Antibody binding to a cyclic nucleotide-binding domain-containing protein

The target is a cyclic nucleotide-binding domain-containing protein from a Nitrospinota bacterium.

Target sequence: MRSIRVKKGDVVFAEGSISDAFYIILDGHFEISKLDSLGNKRLIGTLRPNEFFGEMGLITGESRTATVKALSHGELLIFSHDEFNDLLNKKPKFLRPILRVMAKRLSDSLPQAK

Starting antibody Fv, numbered sequentially along each chain: VH: EVKLEESGGGLVQPGGSMKLSCAASGFTFKDDYMDWVRQSPEKGLEWVAEISTKAKNYAIHYAESVKGRFTVSRDDSKSSVYLQMNSLRAEDTGIYYCSGDGDKYWGQGTLVTVSA VL: QVVLTQSPGIMSASPGEKVTITCSASSSVGGMYWFQQKPGTSPKLWIYSTSQLASGVPARFRGSGSGTSYSLTISRMEAEDAATYYCQQHVRPPYTFGGGTKLEIK

Backbone model:
């Protein structure tokens, strides 16, 4: 586990790239986006310090489902795939927050009445 | 239009001092980190110093080769960054560039020659 | 500190030839920057965040890599691509550069 700096405008990872790391935001703010069916950028949301991203592909084995870009200079903690697994195995207190985020994402993706 | 313009270079003897200036326009200078990078035929491109923003309390980092001899500063009201160089050595000879906005913009450079 | 080793130091390519320049880091980095420099001019940001082309960079350029291994590829060499290319890591100070790769046209 190590920290890295990012510059404003840096793309941390792009949609469709290999999922090889998990990130926790120490400083700065970031945007999440996807391409729509016409190839246009659609903003999904923003992330702030103490939030995390990049966990989905490490859990599912799939490529990145969105692009994450720095909106400011910032700093990230990086966990490799092995470090992510080790974190969950040796420090299970981190498992519950990740499960909550995944459960909320699943809940938000379910069909709504209407 | 973005412009970065370095000035203040020239010929100086070893042990001497020199101050470089970089004037910026065309972007939000106060919100961006600024860097000094130098270039010589022997070492190629070499990062020299970084100065952050007011939000980061103007934190500064230096390359080990210049620490204690060079001082970077900035004046946000003038959109300018400075490099005070003291105790100059022959190996400090090179073209000095300022860069900003995530290294997206570079000036034309100013030549510093340290020679007896 | 992270040492970047570029390979090759110098190379030549004929028009239309595929070119690959590599940059190896002494420890894992989260991305790579590439700069193009022609004689008498300042460096220009060419590729950022490993694979993102800077504004105005021709589509024949591609950046790729992860961890300690990164590359810049030109799908078909053009005469205007002759230049020196530098890689840079910007994850931890000192923000080190590679030694450069001088690319010449045959």
């Amino acid at each position: 586990m190590r920290s890295i700096r990012v510059k404003k405008g840096d793309v941390v990872f792009a949609e469709g790239s290999i999922s090889d790391a998990f990130y926790i935001i120490l400083d700065g703010h970031f945007e999440i986006s996807k391409l729509d069916s016409l190839g246009n950028k659609r903003l999904i949301g923003t992330l702030r310090p103490n939030e995390f991203f990049g966990e989905m592909g490490l859990i599912t084995g799939e490529s990145r489902t969105a692009t994450v870009k720095a909106l400011s200079h910032g700093e990230l903690l990086i966990f490799s795939h092995d470090e992510f697994n080790d974190l969950l195995n040796k420090k299970p207190k981190f498992l519950r927050p990740i499960l909550r985020v995944m459960a909320k994402r699943l809940s938000d993706s379910l069909p709504q009445a209407k | 239009e973005v412009k970065l313009e370095e000035s203040g270079g020239g010929l100086v003897q070893p042990g001497g001092s020199m101050k470089l200036s970089c004037a910026a326009s065309g972007f939000t200078f106060k919100d961006d980190y600024m860097d000094w990078v130098r270039q010589s035929p022997e070492k190629g491109l070499e990062w020299v110093a970084e100065i952050s923003t007011k939000a980061k309390n103007y934190a500064i980092h230096y390359a080990e080769s210049v620490k204690g001899r060079f001082t970077v500063s900035r004046d946000d009201s003038k959109s300018s960054v400075y490099l005070q160089m003291n105790s100059l050595r022959a190996e400090d000879t090179g073209i000095y560039y300022c860069s900003g906005d995530g290294d997206k913009y570079w000036g034309q450079g100013t030549l510093v020659t340290v020679s007896a | 500190q992270v040492v970047l080793t570029q390979s090759p130091g110098i190379m030549s390519a004929s028009p239309g030839e595929k070119v690959t320049i590599t940059c190896s880091a002494s420890s894992s980095v989260g991305g790579m920057y590439w700069f193009q420099q022609k004689p008498g001019t300042s460096p220009k940001l060419w590729i950022y965040s490993t694979s993102q082309l800077a504004s105005g960079v021709p589509a024949r350029f591609r950046g790729s890599g992860s961890g300690t291994s990164y590359s810049l590829t030109i799908s078909r060499m053009e005469a205007e691509d002759a230049a020196t290319y530098y890689c840079q890591q910007h994850v931890r100070p000192p923000y080190t550069f590679g030694g450069g790769t001088k690319l010449e046209i045959k």

All structures and binding outcomes here are computed predictions rather than laboratory measurements.

1. The light-chain swap Y95W is predicted to impair binding. In the starting design, Tyr95 of CDR-L3 hydrogen-bonds to target Arg5. Tryptophan has a larger ring and no hydroxyl, so it may fit poorly, but the model cannot place this variant reliably and its contacts are unknown. The starting sequence remains the working design.

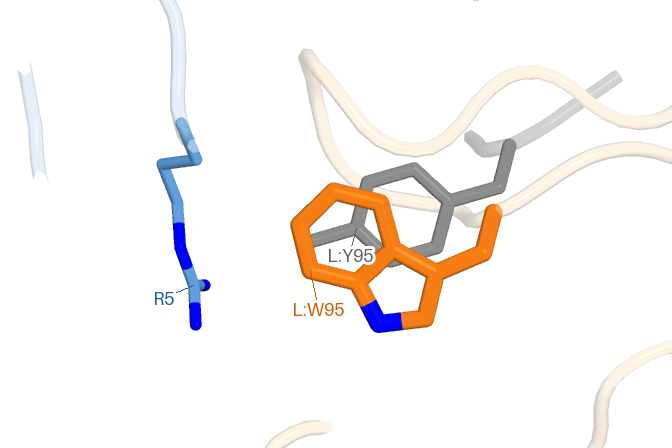
Light-chain Y95W beside target Arg5, with the old side chain in gray, the new one in orange and the target in blue. Each close-up shows one of several predicted models, with close polar atoms joined by dashes; the text follows the consensus of the predictions, so the two can differ.

2. With heavy-chain G102S, the antibody is more likely to bind, by the model. Gly102 in CDR-H3 only grazes target Lys7. Serine rests against that lysine and hydrogen-bonds to the backbone of target Lys8. A small polar side chain seems to suit this spot, adding a bonding group with little bulk. The swap enters the working design.

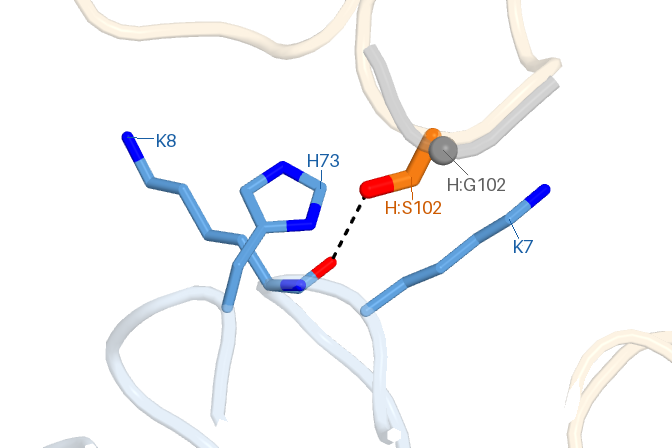
Heavy-chain G102S with target Lys7, Lys8 and His73.

3. Heavy-chain D32N and S102M together are expected to give a much weaker binder. Beforehand, Asp32 in CDR-H1 hydrogen-bonds to target His73, and Ser102 contacts target Lys7 and the Lys8 backbone. Asparagine removes a negative charge, while methionine replaces a hydroxyl with a long nonpolar chain. No dependable complex emerges, and either swap could be responsible. Neither is kept.

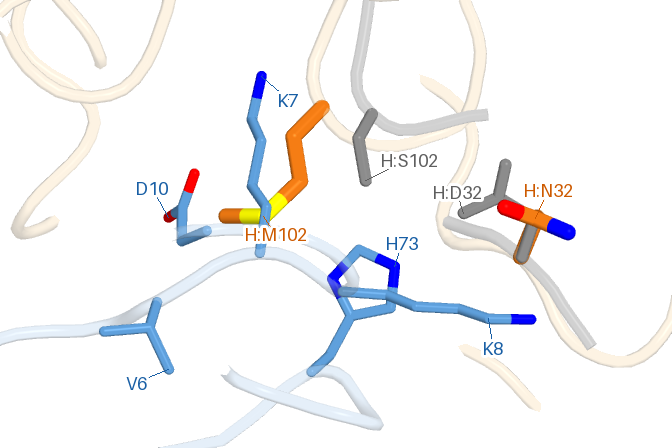
Heavy-chain D32N and S102M, overlaid on the earlier design's pose, with target Val6, Lys7, Lys8, Asp10 and His73.

4. Heavy-chain Y33T is predicted to impair binding severely. Tyr33 in CDR-H1 lies against target His73, whereas the threonine variant has no trustworthy placement on the target. A shorter side chain offers less packing surface, which may matter for the interface as it stands at this step. Tyrosine stays.

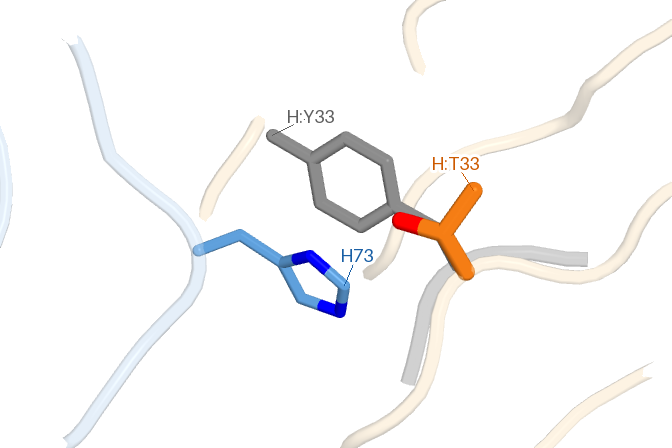
Heavy-chain Y33T beside target His73.

5. Pairing heavy-chain S52A with light-chain P93L makes the antibody far more likely to bind, by the model. Position 52 in CDR-H2 has no lasting target contact as serine or alanine. In CDR-L3, Leu93 lies against target Arg5, as proline does before it. The new contacts arise elsewhere: heavy-chain Asp35 forms a salt bridge with target Lys7, light-chain His90 hydrogen-bonds to target Asp10, and light-chain Tyr95 packs against target Arg5. Replacing a rigid proline may let the loop settle more closely, but the effects of the swaps cannot be separated. Both are carried forward.

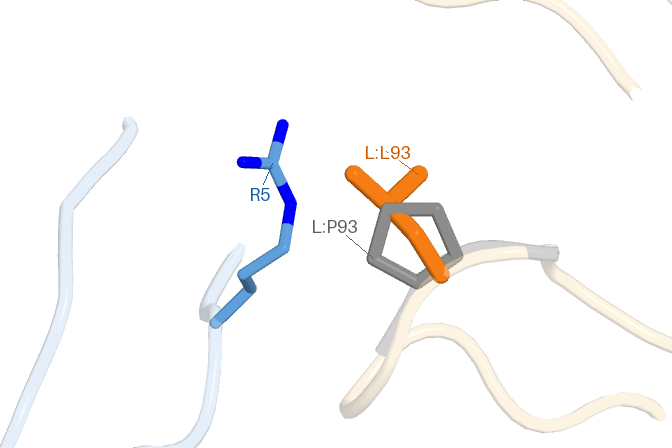
Light-chain P93L beside target Arg5.

6. Light-chain Y95S leaves predicted binding about the same. Serine gives up the tyrosine's hydrogen bond and packing with target Arg5, and the salt bridge from heavy-chain Asp35 to target Lys7 also disappears. Meanwhile, light-chain Tyr33 gains packing against that lysine. The lost contacts appear to be dispensable or compensated. With no advantage to the swap, the working design keeps Tyr95.

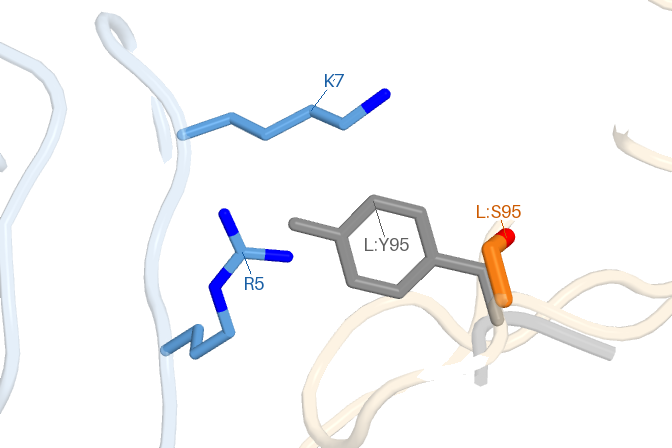
Light-chain Y95S with target Arg5 and Lys7.

7. The heavy-chain D32E variant is about as likely to bind as the working design, by the model. Asp32 now only brushes target His73, and the longer glutamate reaches target Lys8 to form a salt bridge. A new charge pair need not help, perhaps because shedding water and restraining flexible side chains offset the attraction. Aspartate is retained.

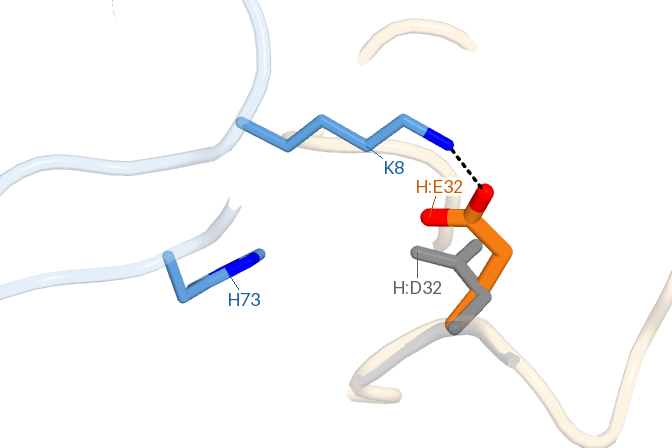
Heavy-chain D32E with target Lys8 and His73.

8. A weaker binder is expected from light-chain H90Q. His90 in CDR-L3 sits against target Lys7 and hydrogen-bonds to target Asp10. Glutamine keeps the packing but makes its hydrogen bond to Lys7 instead. This suggests that the link to Asp10, or the shape of the histidine ring, is worth more than the replacement bond. The swap is dropped.

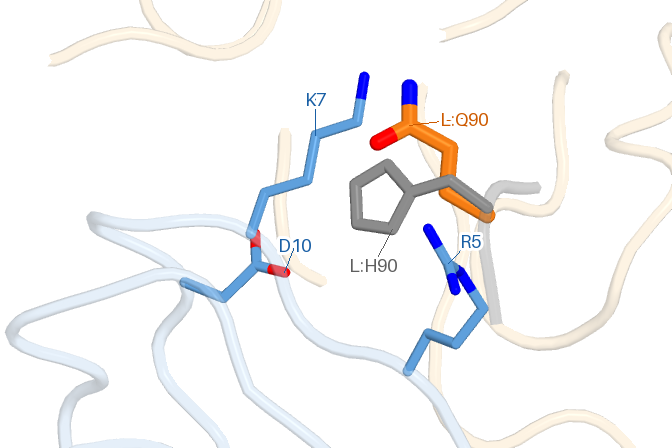
Light-chain H90Q with target Arg5, Lys7 and Asp10.

9. Combining heavy-chain D32E and light-chain Y95W is predicted to impair binding greatly. Glu32 again pairs with target Lys8. Trp95 lies against target Arg5 without the tyrosine's hydrogen bond, and its light-chain neighbors lose contacts too: His90 its bond to target Asp10, and Leu93 its packing with Arg5. Since D32E alone changes little in step 7, and Y95W alone is unfavorable in step 1, tryptophan is the likely cause, possibly by crowding CDR-L3. Both swaps are set aside.

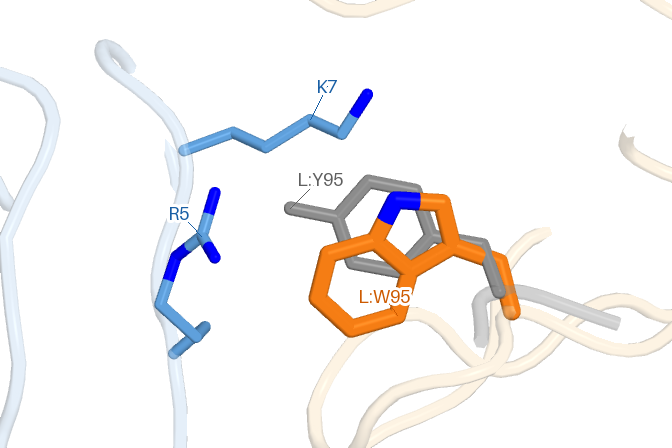
Light-chain Y95W with target Arg5 and Lys7.

10. With heavy-chain Y33G and light-chain S28N, the antibody is much less likely to bind, by the model. Glycine loses the tyrosine's contact with target His73, while position 28 in CDR-L1 stays at the fringe of target Arg2. Heavy-chain Lys56 gains a hydrogen bond to the His73 backbone, light-chain Tyr95 shifts its packing from target Arg5 to Lys7, and light-chain Ser49 loses its bond to target Asp10. Removing the side chain at 33 is a plausible cause, though it is not tested alone. The working design is unchanged.

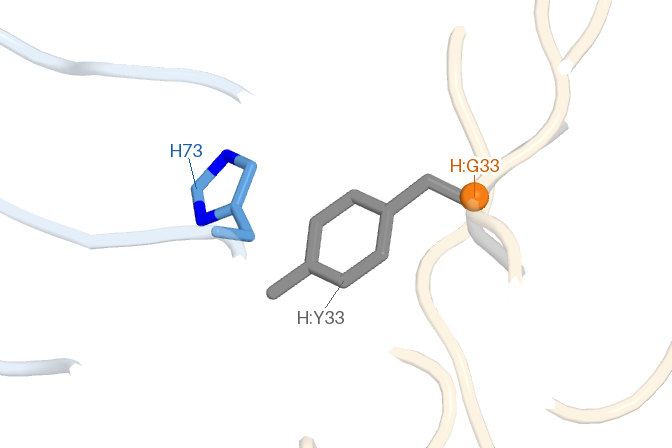
Heavy-chain Y33G beside target His73.

11. Heavy-chain S102T plus light-chain R92H is expected to yield a weaker binder. Threonine preserves the serine's packing with target Lys7 and its bond to the Lys8 backbone. In CDR-L3, histidine relieves the closeness of positive Arg92 to positive target Arg2, but only skims target Arg2, Ser3 and Ile4. These contacts do not explain the decline. Neither swap is adopted.

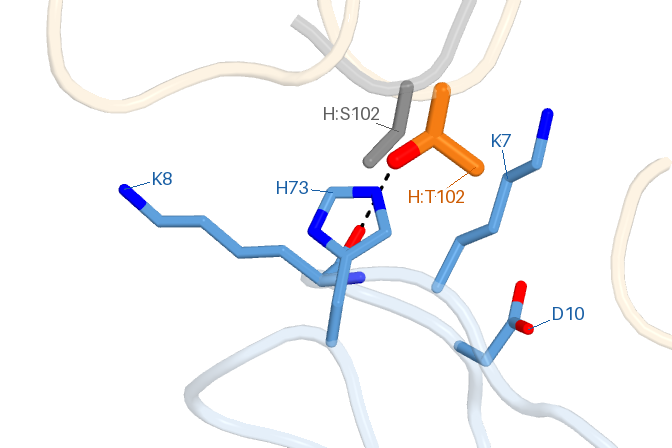
Heavy-chain S102T with target Lys7, Lys8, Asp10 and His73.

12. Heavy-chain Y33T with light-chain V91Q is predicted to make little difference to binding. Thr33 maintains contact with target His73, whose backbone gains a hydrogen bond from heavy-chain Lys56. Gln91 in CDR-L3, like valine, lies against target Ile4 and bonds backbone to backbone with target Arg5. Compare step 4, where Y33T is very costly: either the swaps from step 5 or V91Q may cushion it here. The pair is not carried forward.

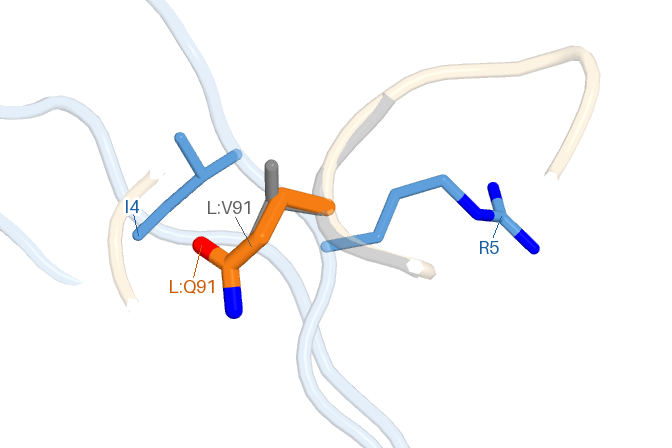
Light-chain V91Q with target Ile4 and Arg5.

13. After heavy-chain D103W, the antibody is expected to be about as strong a binder as before. Asp103 in CDR-H3 forms a salt bridge with target Lys7; tryptophan packs against the lysine instead, and heavy-chain Asp32 regains a hydrogen bond to target His73. Lysine has both a charged tip and a hydrocarbon stem, so one kind of contact may substitute for another. The working design retains Asp103.

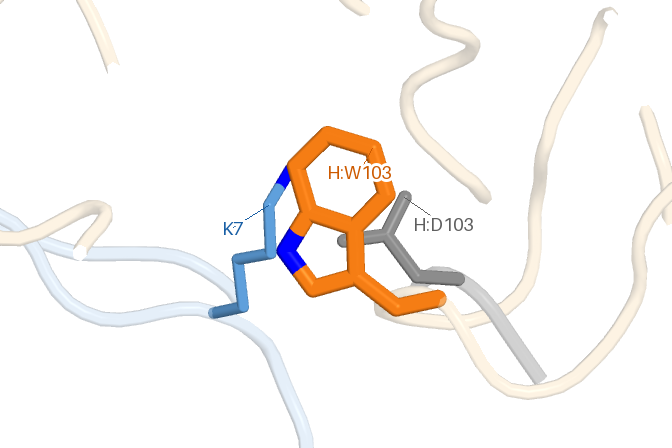
Heavy-chain D103W beside target Lys7.

14. The light-chain swaps S28D and S49Y make binding far less likely, by the model. Asp28 loses the serine's faint contact with target Arg2, despite the opposite charges. Ser49 in CDR-L2 hydrogen-bonds to target Asp10 and the Val11 backbone, and rests against Val11. Tyrosine packs against target Val11 and Val12 and bonds instead to the backbones of Val12 and Phe13, while light-chain Tyr95 stops packing against target Arg5. Reaching farther along the target may not repay the lost serine bonds, although S28D could also contribute. Both are discarded.

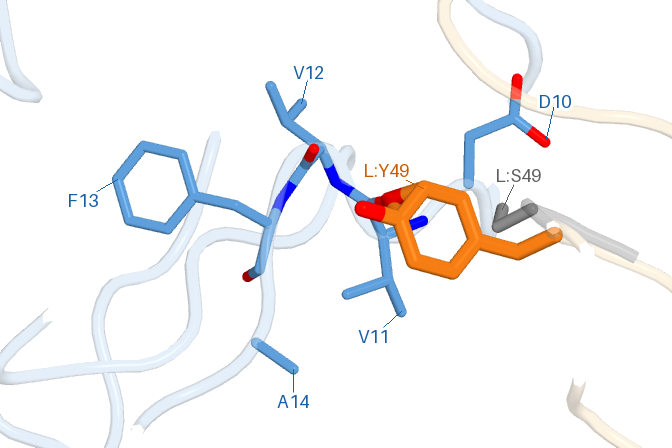
Light-chain S49Y with target Asp10, Val11, Val12, Phe13 and Ala14.

15. Light-chain S49T is predicted to impair binding. Threonine preserves the packing and backbone hydrogen bond at target Val11 but loses the bond to target Asp10. Its extra methyl group may keep the hydroxyl from pointing toward the aspartate. Tyrosine loses the same bond in step 14, which supports the inference that it matters. Ser49 stays.

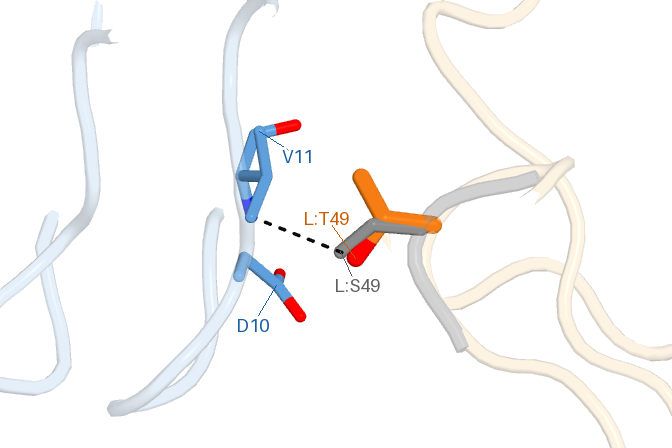
Light-chain S49T with target Asp10 and Val11.

16. The variant with heavy-chain S102Y and light-chain S28T is expected to be a weaker binder. Tyr102 spreads across target Lys7, Lys8 and Gly9 but lacks the serine's bond to the Lys8 backbone. Thr28, like serine, hardly meets target Arg2. Light-chain Tyr95 gains packing with target Lys7, while light-chain Ser49 loses its bond to target Asp10. The added packing may be a poor trade for those hydrogen bonds, though neither swap is isolated. The working design takes neither.

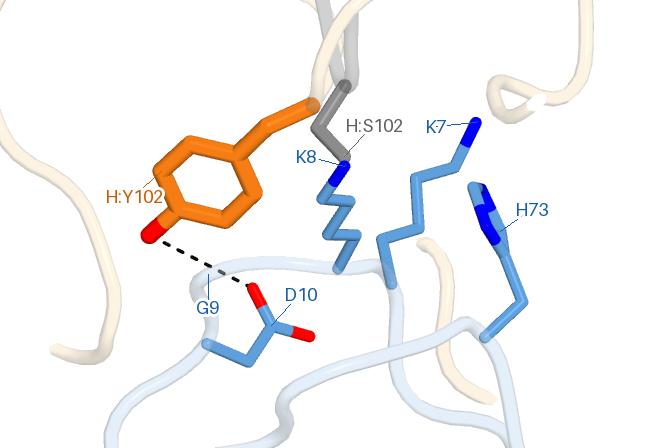
Heavy-chain S102Y with target Lys7, Lys8, Gly9, Asp10 and His73.

17. Light-chain S28Y and Y95R together leave the antibody roughly as likely to bind, by the model. Tyr28 turns a marginal contact into packing against target Arg2 and Ile78. Arg95 gives up the tyrosine's contacts with target Arg5 and puts a positive charge near target Lys7. A gain at one site may cancel a loss at the other, or both effects may be small. The swaps are not kept.

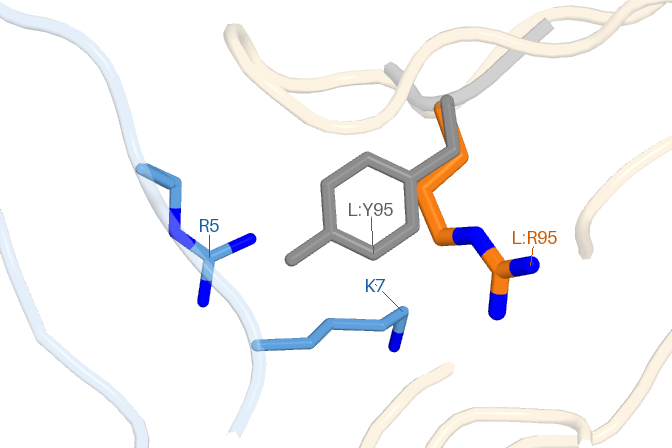
Light-chain Y95R with target Arg5 and Lys7.

18. Light-chain V91S is predicted to improve binding. Serine keeps the valine's packing with target Ile4 and its backbone-to-backbone hydrogen bond with target Arg5. Elsewhere, light-chain Ser28 gains a hydrogen bond to target Arg2, and light-chain Tyr95 adds packing against target Lys7. Valine, glutamine and serine all make the same direct contacts, so the benefit is probably indirect, perhaps because the smallest of them lets nearby loops approach the target. The swap joins the working design.

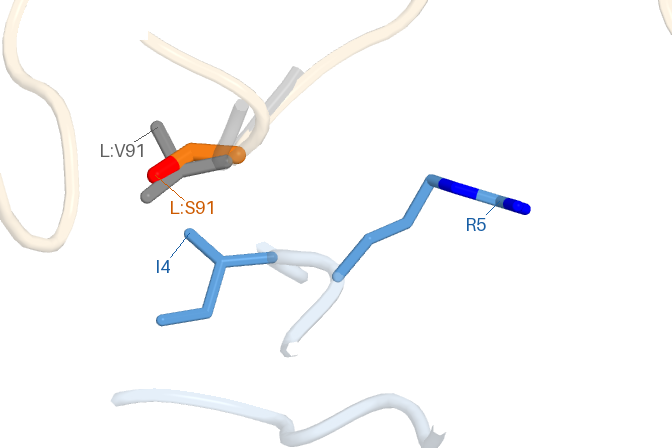
Light-chain V91S with target Ile4 and Arg5.

The best design overall is the working design after step 18, carrying heavy-chain S52A and G102S with light-chain V91S and P93L. It is expected to be a much stronger binder than the starting antibody, and its interface is modelled with confidence.

Final sequence: VH: EVKLEESGGGLVQPGGSMKLSCAASGFTFKDDYMDWVRQSPEKGLEWVAEIATKAKNYAIHYAESVKGRFTVSRDDSKSSVYLQMNSLRAEDTGIYYCSGDSDKYWGQGTLVTVSA VL: QVVLTQSPGIMSASPGEKVTITCSASSSVGGMYWFQQKPGTSPKLWIYSTSQLASGVPARFRGSGSGTSYSLTISRMEAEDAATYYCQQHSRLPYTFGGGTKLEIK

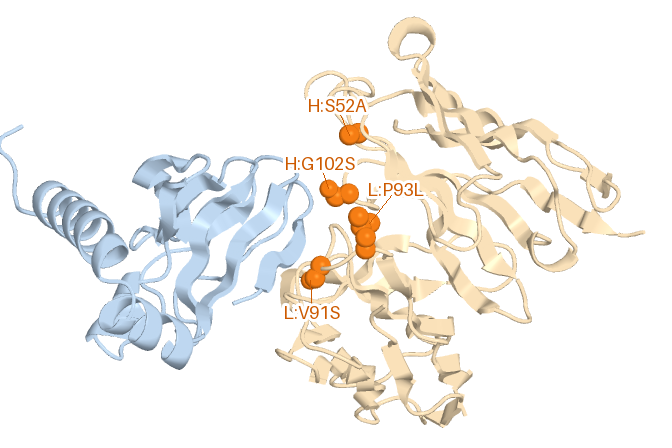
The whole final complex, with the target in pale blue, the antibody in pale orange and the side chains that differ from the start as orange spheres.

For this target, the predictions favor a binder that follows the stretch from Arg2 to Val11 with complementary charges and well-placed hydrogen bonds. Acidic heavy-chain residues meet the basic side chains, with Glu50 at target Arg5 and Asp35 and Asp103 at target Lys7, although tryptophan serves about equally at 103. Heavy-chain Lys56 supplies a positive partner for target Asp27. Heavy-chain position 33 appears to need a side chain against target His73: tyrosine is the safer choice, with threonine tolerated in only one of the settings tried.

Small polar side chains are favored close to the target's backbone: serine at heavy-chain 102 beside target Lys8, at light-chain 49 beside target Val11, and at light-chain 91 beside target Ile4 and Arg5. Target Asp10 takes hydrogen bonds from light-chain Tyr33, Ser49 and His90, and every variant that loses the Ser49 or His90 bond is predicted to bind less well. Against target Arg5, the favored design places light-chain Leu93, whose benefit is seen only together with heavy-chain Ala52, and light-chain Tyr95, which can shrink to serine with little predicted change.

The predictions argue against tryptophan at light-chain 95, glutamine at light-chain 90 and threonine at light-chain 49. Less certainly, because the evidence comes from paired swaps, they also discourage tyrosine at light-chain 49, glycine at heavy-chain 33 and side chains larger than serine at heavy-chain 102. Overall, they favor preserving the hydrogen bonds around the target's Lys7 to Val11 loop over trading them for broader packing.